# Tuning a helical minibinder against RASSF1

The starting design is an 85-residue, three-helix minibinder that lies along a mostly helical stretch of its target, isoform B of Ras association domain-containing protein 1 (RASSF1). All structures and outcomes here come from computation, with no affinity measured.

Target sequence: MSLNKDGSYTGFIKVQLKLVRPVSVPSSKKPPSLQDARRGPGRGTSVRRRTSFYLPKDAVKHLHVLSRTRAREVIEALLRKFLVVDDPRKFALFERAERHGQVYLRKLLDDEQPLRLRLLAGPSDKALSFVLKENDSGEVNWDAFSMPELHNFLRILQREEEEHLRQILQKYSYCRQKIQEALHACPLG

Starting design: QRFLSDEELRRRDRREARLRRRHARRLRRRYGLEGEAADLFYAFLARRYEELYGPGGEEAALATIRRLRRLIEEAARARLSAASQ

In silico complex, binder last:
Amino acid sequence: MSLNKDGSYTGFIKVQLKLVRPVSVPSSKKPPSLQDARRGPGRGTSVRRRTSFYLPKDAVKHLHVLSRTRAREVIEALLRKFLVVDDPRKFALFERAERHGQVYLRKLLDDEQPLRLRLLAGPSDKALSFVLKENDSGEVNWDAFSMPELHNFLRILQREEEEHLRQILQKYSYCRQKIQEALHACPLG
Amino acid sequence: QRFLSDEELRRRDRREARLRRRHARRLRRRYGLEGEAADLFYAFLARRYEELYGPGGEEAALATIRRLRRLIEEAARARLSAASQ
Repeated sequence: MSLNKDGSYTGFIKVQLKLVRPVSVPSSKKPPSLQDARRGPGRGTSVRRRTSFYLPKDAVKHLHVLSRTRAREVIEALLRKFLVVDDPRKFALFERAERHGQVYLRKLLDDEQPLRLRLLAGPSDKALSFVLKENDSGEVNWDAFSMPELHNFLRILQREEEEHLRQILQKYSYCRQKIQEALHACPLG
Repeated sequence: QRFLSDEELRRRDRREARLRRRHARRLRRRYGLEGEAADLFYAFLARRYEELYGPGGEEAALATIRRLRRLIEEAARARLSAASQ
């Protein structure tokens, strides 16, 4: 960390990426073929190249930031580092803390200052670490729902969870059956 | 890695939007809950179809579902605390 003449300071923050959906990046490939260009009015001016792929699982990035750098700006910087062209609002920066054996995630507001948060929490990753995730909470205001509605949503999620568990168990049972059939077909190994 | 053109990406985006609408309708038929709140929730789950049914596998889908449950449980607890005051 270094202190500037105007009382601001700079330092490093570490951000772990926990994205589960693919992101869009611009293509570095050549433009569409001459057939594409000749077939459509305005084609040469409206075509934008991009590609989808998964970012590295559990990637960690270090960013050099100013004391006044806002969470939204950190998100934008991370997206630039990976050449991501998706709307930055699809992502959110979270602080992660571990207290009393429990893990807490809090979504940062756009104007919060991550370097200030880092310094206030100290150097411990248990006290605070930063995670970039998809911005799911920005699409649904859970406070707008009644208790019966929230309970119904939880019931639906429980049923979805049970379905995925059933699929896992079915897959395991099928694999065990195939192993047993293979062992029976080759008696006395 | 295979790169897609902007037109291919737009076609994929349209296909994904159709898939999301199909998944939302499936959820509505399966659970039968009606109303604006339910429709918002089905759309919310359908937008996450790739996490729930995509290449991450059933274990990743399960982790996503459990995280969503915790978010809603926290909202429900906040409503109970507010109601108690």

Binder F41, F44, L45, I65, L68 and I72 cover a hydrophobic strip that includes target W142, F153 and L157. Nearby, binder Y31 and Y53 hydrogen-bond to target E160, while binder R66 and R69 form salt bridges with target E161.

## The binder's loop and the contacts along helix 3

The first design is D6E + A37H, and predicted affinity falls. Binder position 6 has no stable contact either way. H37 keeps alanine's contacts with target F145 and E149 and adds a hydrogen bond to E149, but the binder shifts and its R30 loses a salt bridge to target E163. An added hydrogen bond does not guarantee a better interface.

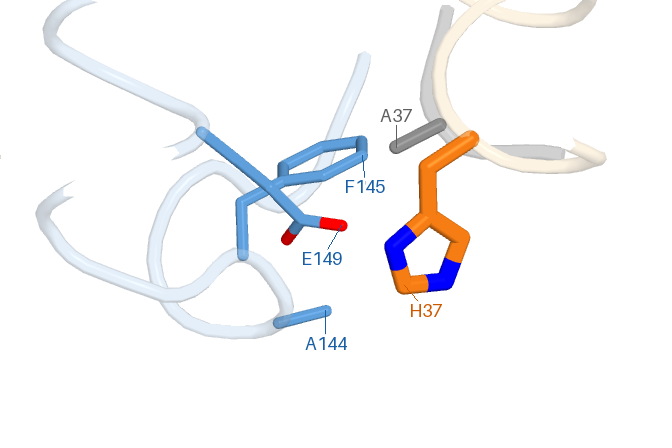
A37H beside target A144, F145 and E149, with the old side chain gray, the new one orange and target residues blue. The close-ups each come from a single predicted structure, whose polar contacts are dashed; the text goes by what most predictions agree on, which may be fewer bonds.

With R48K + I65K, computed binding goes down. Binder K48 still touches target D136 but lacks arginine's salt bridge. Binder I65 lies against target L157, E160, E161 and H164, whereas lysine hydrogen-bonds to H164 and lets go of L157 as the pose moves. Losing either the hydrophobic contact or the salt bridge could account for the drop.

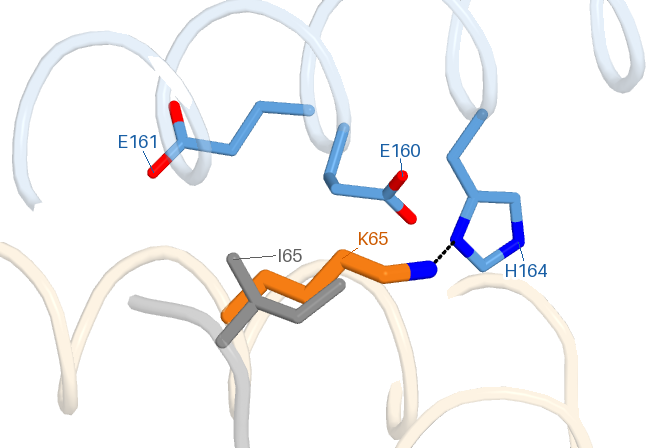
I65K with target E160, E161 and H164.

L45A + R79Y has a strongly negative predicted effect, and the binder can no longer be placed reliably. In the parent sequence, L45 touches target L157, while R79 rests on target M147 and hydrogen-bonds to the backbone of D143 and F145. Alanine probably leaves a gap, and tyrosine may fit that backbone site poorly, but the two effects cannot be separated.

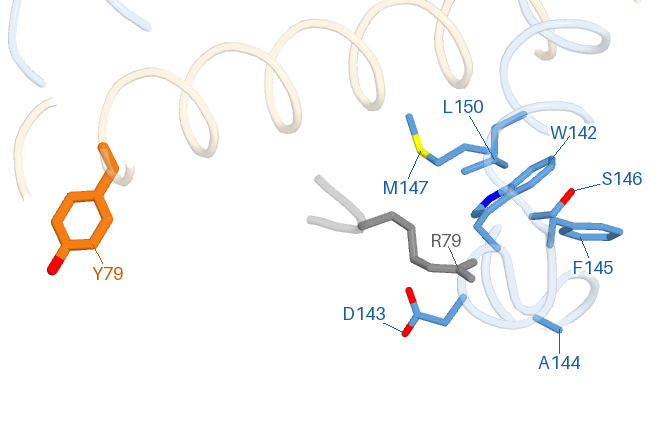
R79Y laid onto the parent's pose, near target W142 through M147 and L150.

Predicted affinity falls sharply for R69E + R79T, again without a trustworthy pose. Binder R69 normally lies across target L154 and L157 and pairs with E161, so glutamate would bring like charges together. Threonine at binder 79 may also be too short to reach the target backbone. Either or both could be responsible.

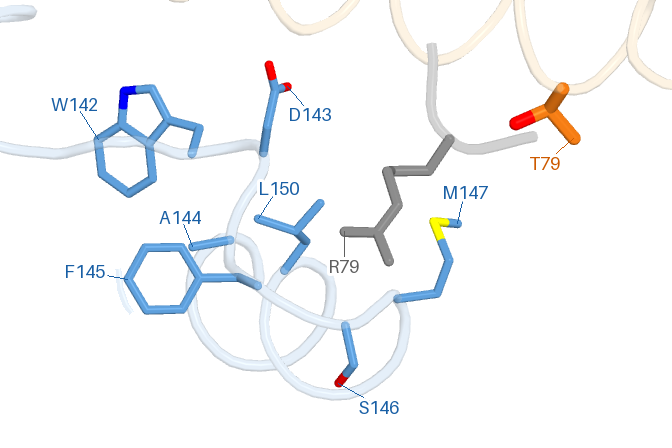
R79T laid onto the parent's pose, near target W142 through M147 and L150.

## Helix 1 and the surface around target H164

D6I + L9Q leaves computed binding about the same. Binder position 6 remains free of steady contacts, and position 9 trades target T51 for Y54, whose backbone the glutamine hydrogen-bonds to. The shifted pose gains some contacts elsewhere and loses the bridge from binder R30 to target E163, with no clear net benefit.

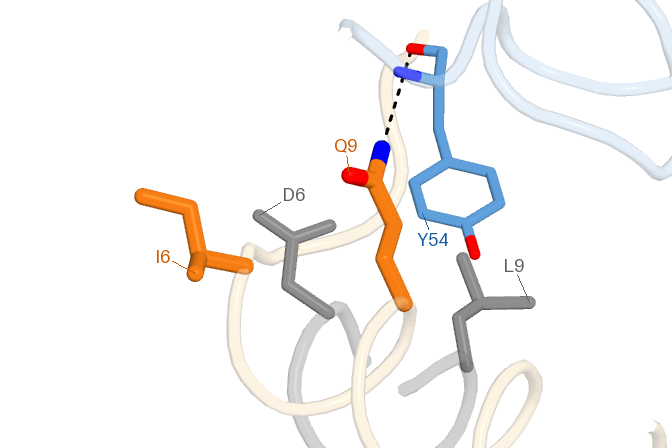
L9Q and D6I, with target Y54.

For R47Q + L62H, the predicted effect is negative. Binder position 47 loses its salt bridge to target E139 and only grazes R21. Binder L62 sits against target E161, L165 and I168, while histidine touches E161 and H164, abandoning the aliphatic partners. That patch plausibly prefers leucine, although the lost salt bridge may contribute.

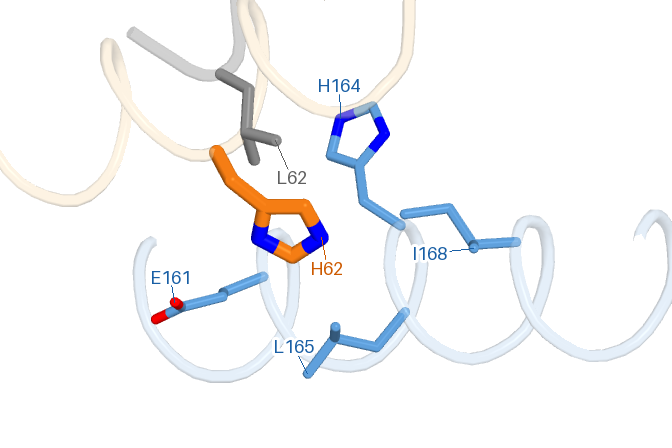
L62H among target E161, H164, L165 and I168.

Y42L + A61G makes little difference to predicted affinity. Binder Y42 only brushes target I156, and leucine makes no lasting contact. Glycine at binder 61 gives up most of alanine's contact with target H164. Helix 1 gains contacts with target S52, perhaps offsetting losses at target N152 and W142.

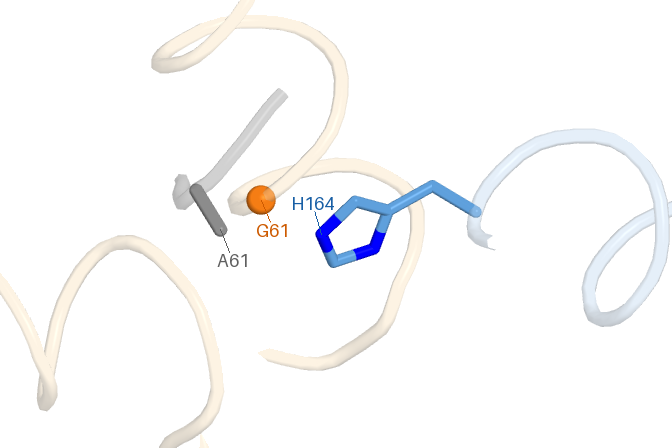
A61G next to target H164.

Computed binding goes down with L4Y + Y31R. Binder position 4 has no steady partner before or after, which points toward position 31. There, tyrosine lies against target I156, R159 and E160 and hydrogen-bonds to E160. Arginine offers only a salt bridge to E160, while neighboring binder R30 loses its own. The ring's combination of packing and hydrogen bonding seems more useful than another charge.

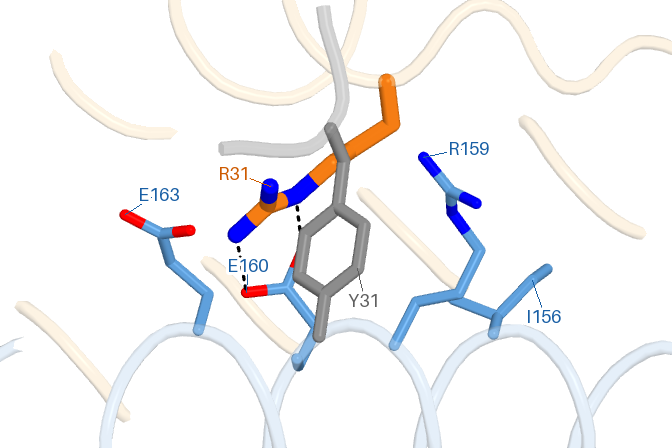
Y31R with target I156, R159, E160 and E163.

## Around target W142, D143 and F145

F3Y + A75D brings a large fall in predicted affinity. Neither aromatic residue at binder position 3 holds a target contact. Binder A75 sits just within reach of target W142 and L150, and aspartate presses against W142 close to the acidic D143. Charge repulsion and the cost of stripping water from a carboxylate are the likely causes.

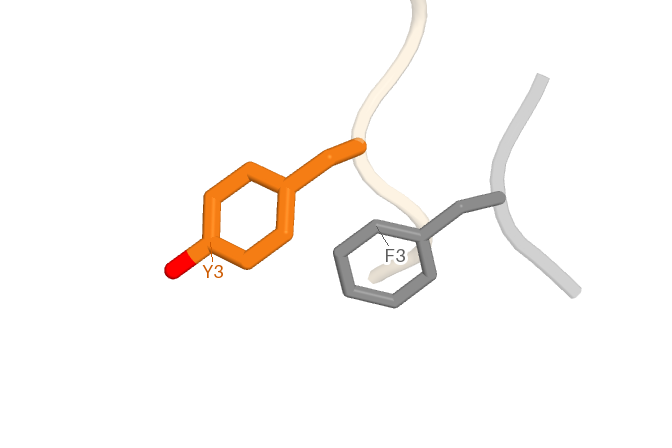
F3Y, with no target residue near enough to be drawn.

With L40W + A78R, predicted affinity rises. Binder L40 scarcely reaches target F145, but in the shifted pose tryptophan contacts K90, V140, W142, F145 and F153. Its broad ring appears to fill an aromatic patch that leucine leaves open. Binder position 78 goes from no stable contact to a salt bridge with target D143. Both mutations plausibly help, and both are carried into the new parent sequence.

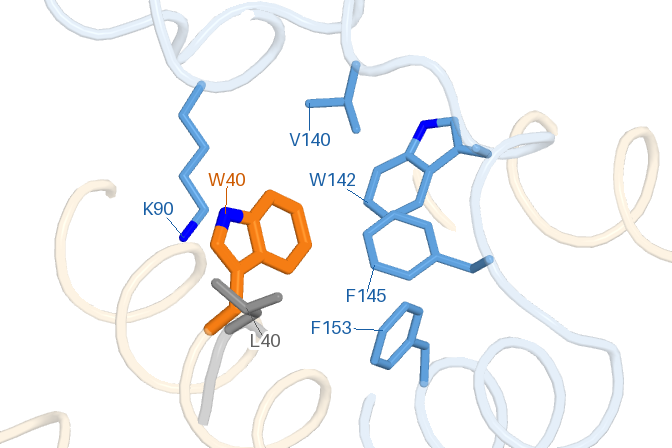
L40W among target K90, V140, W142, F145 and F153.

Against this parent, the predicted effect of A43E + R79N is neutral. The pose shifts, but binder position 43 has no steady contact as either residue. Binder N79 loses the hydrogen bond to target D143's backbone while keeping the one to F145 and the contact with M147. Arginine therefore looks replaceable here, at least by a residue that preserves part of its role.

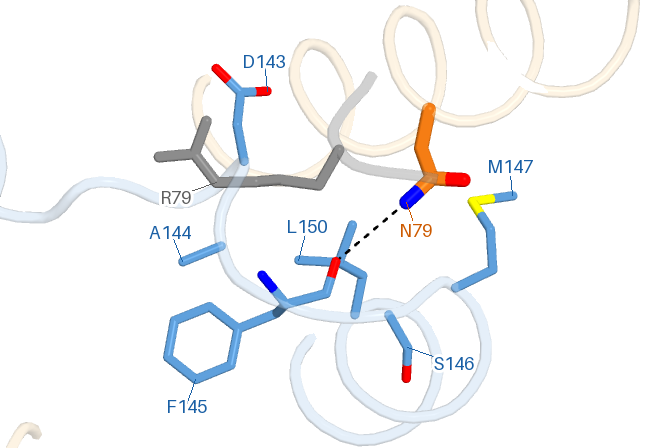
R79N near target D143 through M147 and L150.

A37W + R69V leaves computed binding roughly level. Binder W37 keeps target F145 and E149, loses F153, reaches K90 and F91, and hydrogen-bonds to D86 in a shifted pose. Binder V69 retains target L154 and L157 but cannot form the E161 salt bridge. A gain may be cancelling a loss, or neither may matter much. In this setting, the bridge is dispensable.

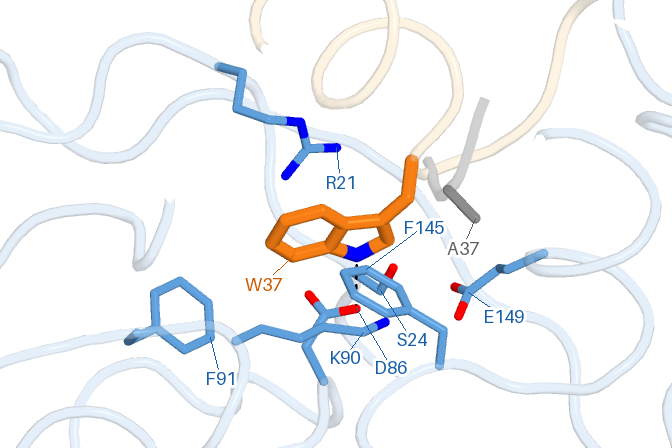
A37W with target R21, S24, D86, K90, F91, F145 and E149.

## Helices 2 and 3 and their flanks

Predicted affinity holds steady with L52D + E58D. Binder position 52 swaps a glancing contact with target H164 for one with L105 as the pose moves. The shorter acid at binder 58 loses target Q167 but keeps the hydrogen bond to H164 and the contact with I168, which may be why little changes.

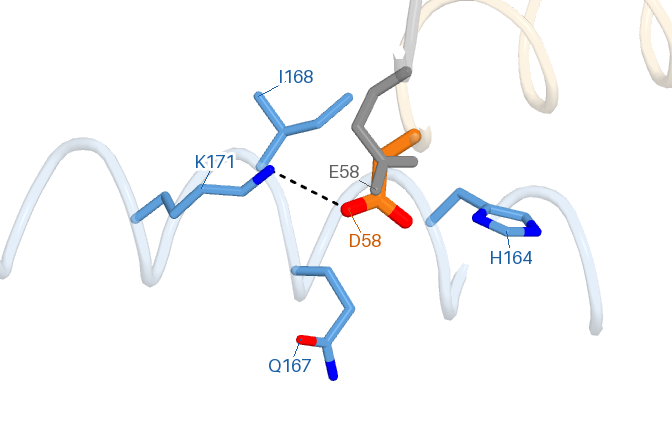
E58D beside target H164, Q167, I168 and K171.

R47A + I72V also has a neutral predicted effect. In the current parent sequence, R47 forms a salt bridge with target D136, and alanine merely skims V20. Binder V72 reaches the same target residues as isoleucine, W142, L150 and L154, so a slightly smaller branched side chain seems adequate.

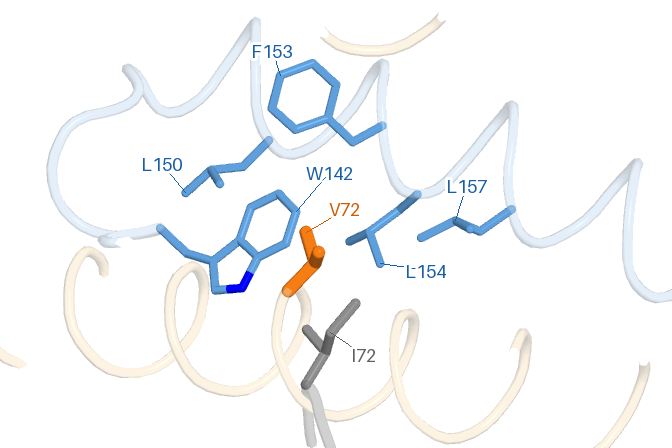
I72V against target W142, L150, F153, L154 and L157.

For R47A + E58R, computed binding is essentially unchanged. Binder position 47 again gives up target D136. In a shifted pose, binder R58 contacts target H164, Q167 and I168, hydrogen-bonding to Q167 where glutamate bonds to H164. With glutamate, aspartate and arginine all accommodated, charge seems unimportant at this position.

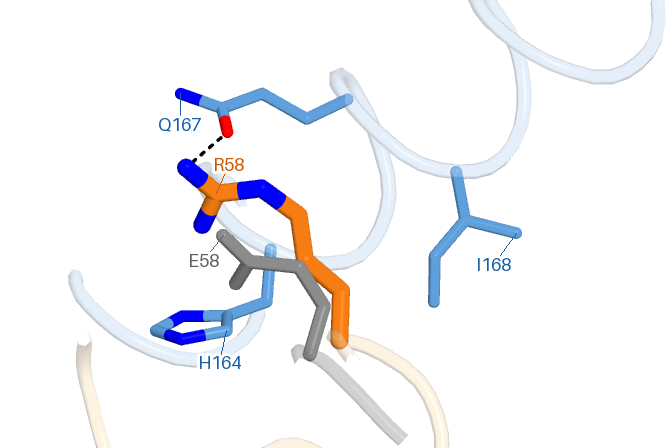
E58R with target H164, Q167 and I168.

A37G + A43E has a positive predicted effect, and both mutations are kept. Binder A37 touches target F145, E149 and F153, whereas glycine only brushes E149 and F153. Binder position 43, previously without a steady partner, now lies against target R21, P22 and Y54 and hydrogen-bonds to Y54. Binder R20 and R21 also engage target V20 and Y54, respectively, though some contacts are lost, including binder Y31 with target I156. Because A43E makes no such contacts when paired with R79N, glycine may let the binder settle where the glutamate can reach, but neither mutation is tested alone.

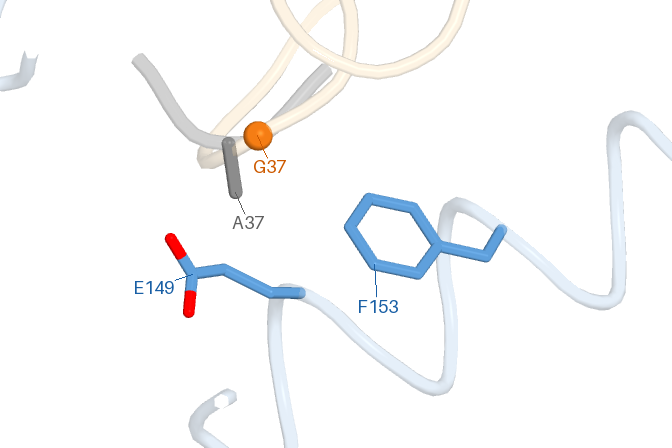
A37G beside target E149 and F153.

## The interface as a whole

The best design carries A37G + L40W + A43E + A78R. Its predicted affinity is far above that of the starting design, and its interface is modelled with confidence.

Final sequence: QRFLSDEELRRRDRREARLRRRHARRLRRRYGLEGEGADWFYEFLARRYEELYGPGGEEAALATIRRLRRLIEEAARRRLSAASQ

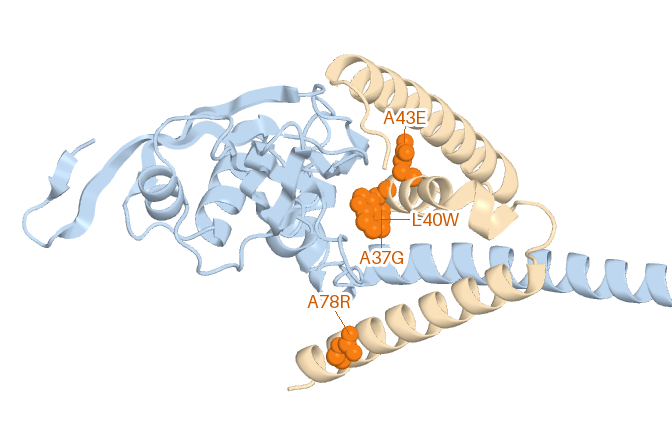
The final complex, with the target pale blue, the binder pale orange and the side chains that differ from the start as orange spheres.

The predictions favor a binder that covers the target's hydrophobic strip. That means aromatics at binder 40, 41 and 44 around target W142 and F153, notably tryptophan at 40, and aliphatic residues at binder 62, 65, 68 and 72 along the target helix from L150 to L165.

Around that core, they favor matched polar groups: binder Y31 and Y53 at target E160, binder R78 at target D143, and arginine or asparagine at binder 79 to hydrogen-bond to the target backbone. Binder G37 together with E43 extends the modelled interface toward target R21, P22 and Y54. Binder positions 47 and 58 appear more forgiving.

The predictions argue against acids at binder 69 or 75, close to target E161 and D143. They also disfavor designs that put lysine at binder 65, histidine at 62 or arginine at 31, or that combine alanine at 45 with tyrosine at 79. Each of these warnings comes from paired mutations, so the blame on any single residue remains an inference.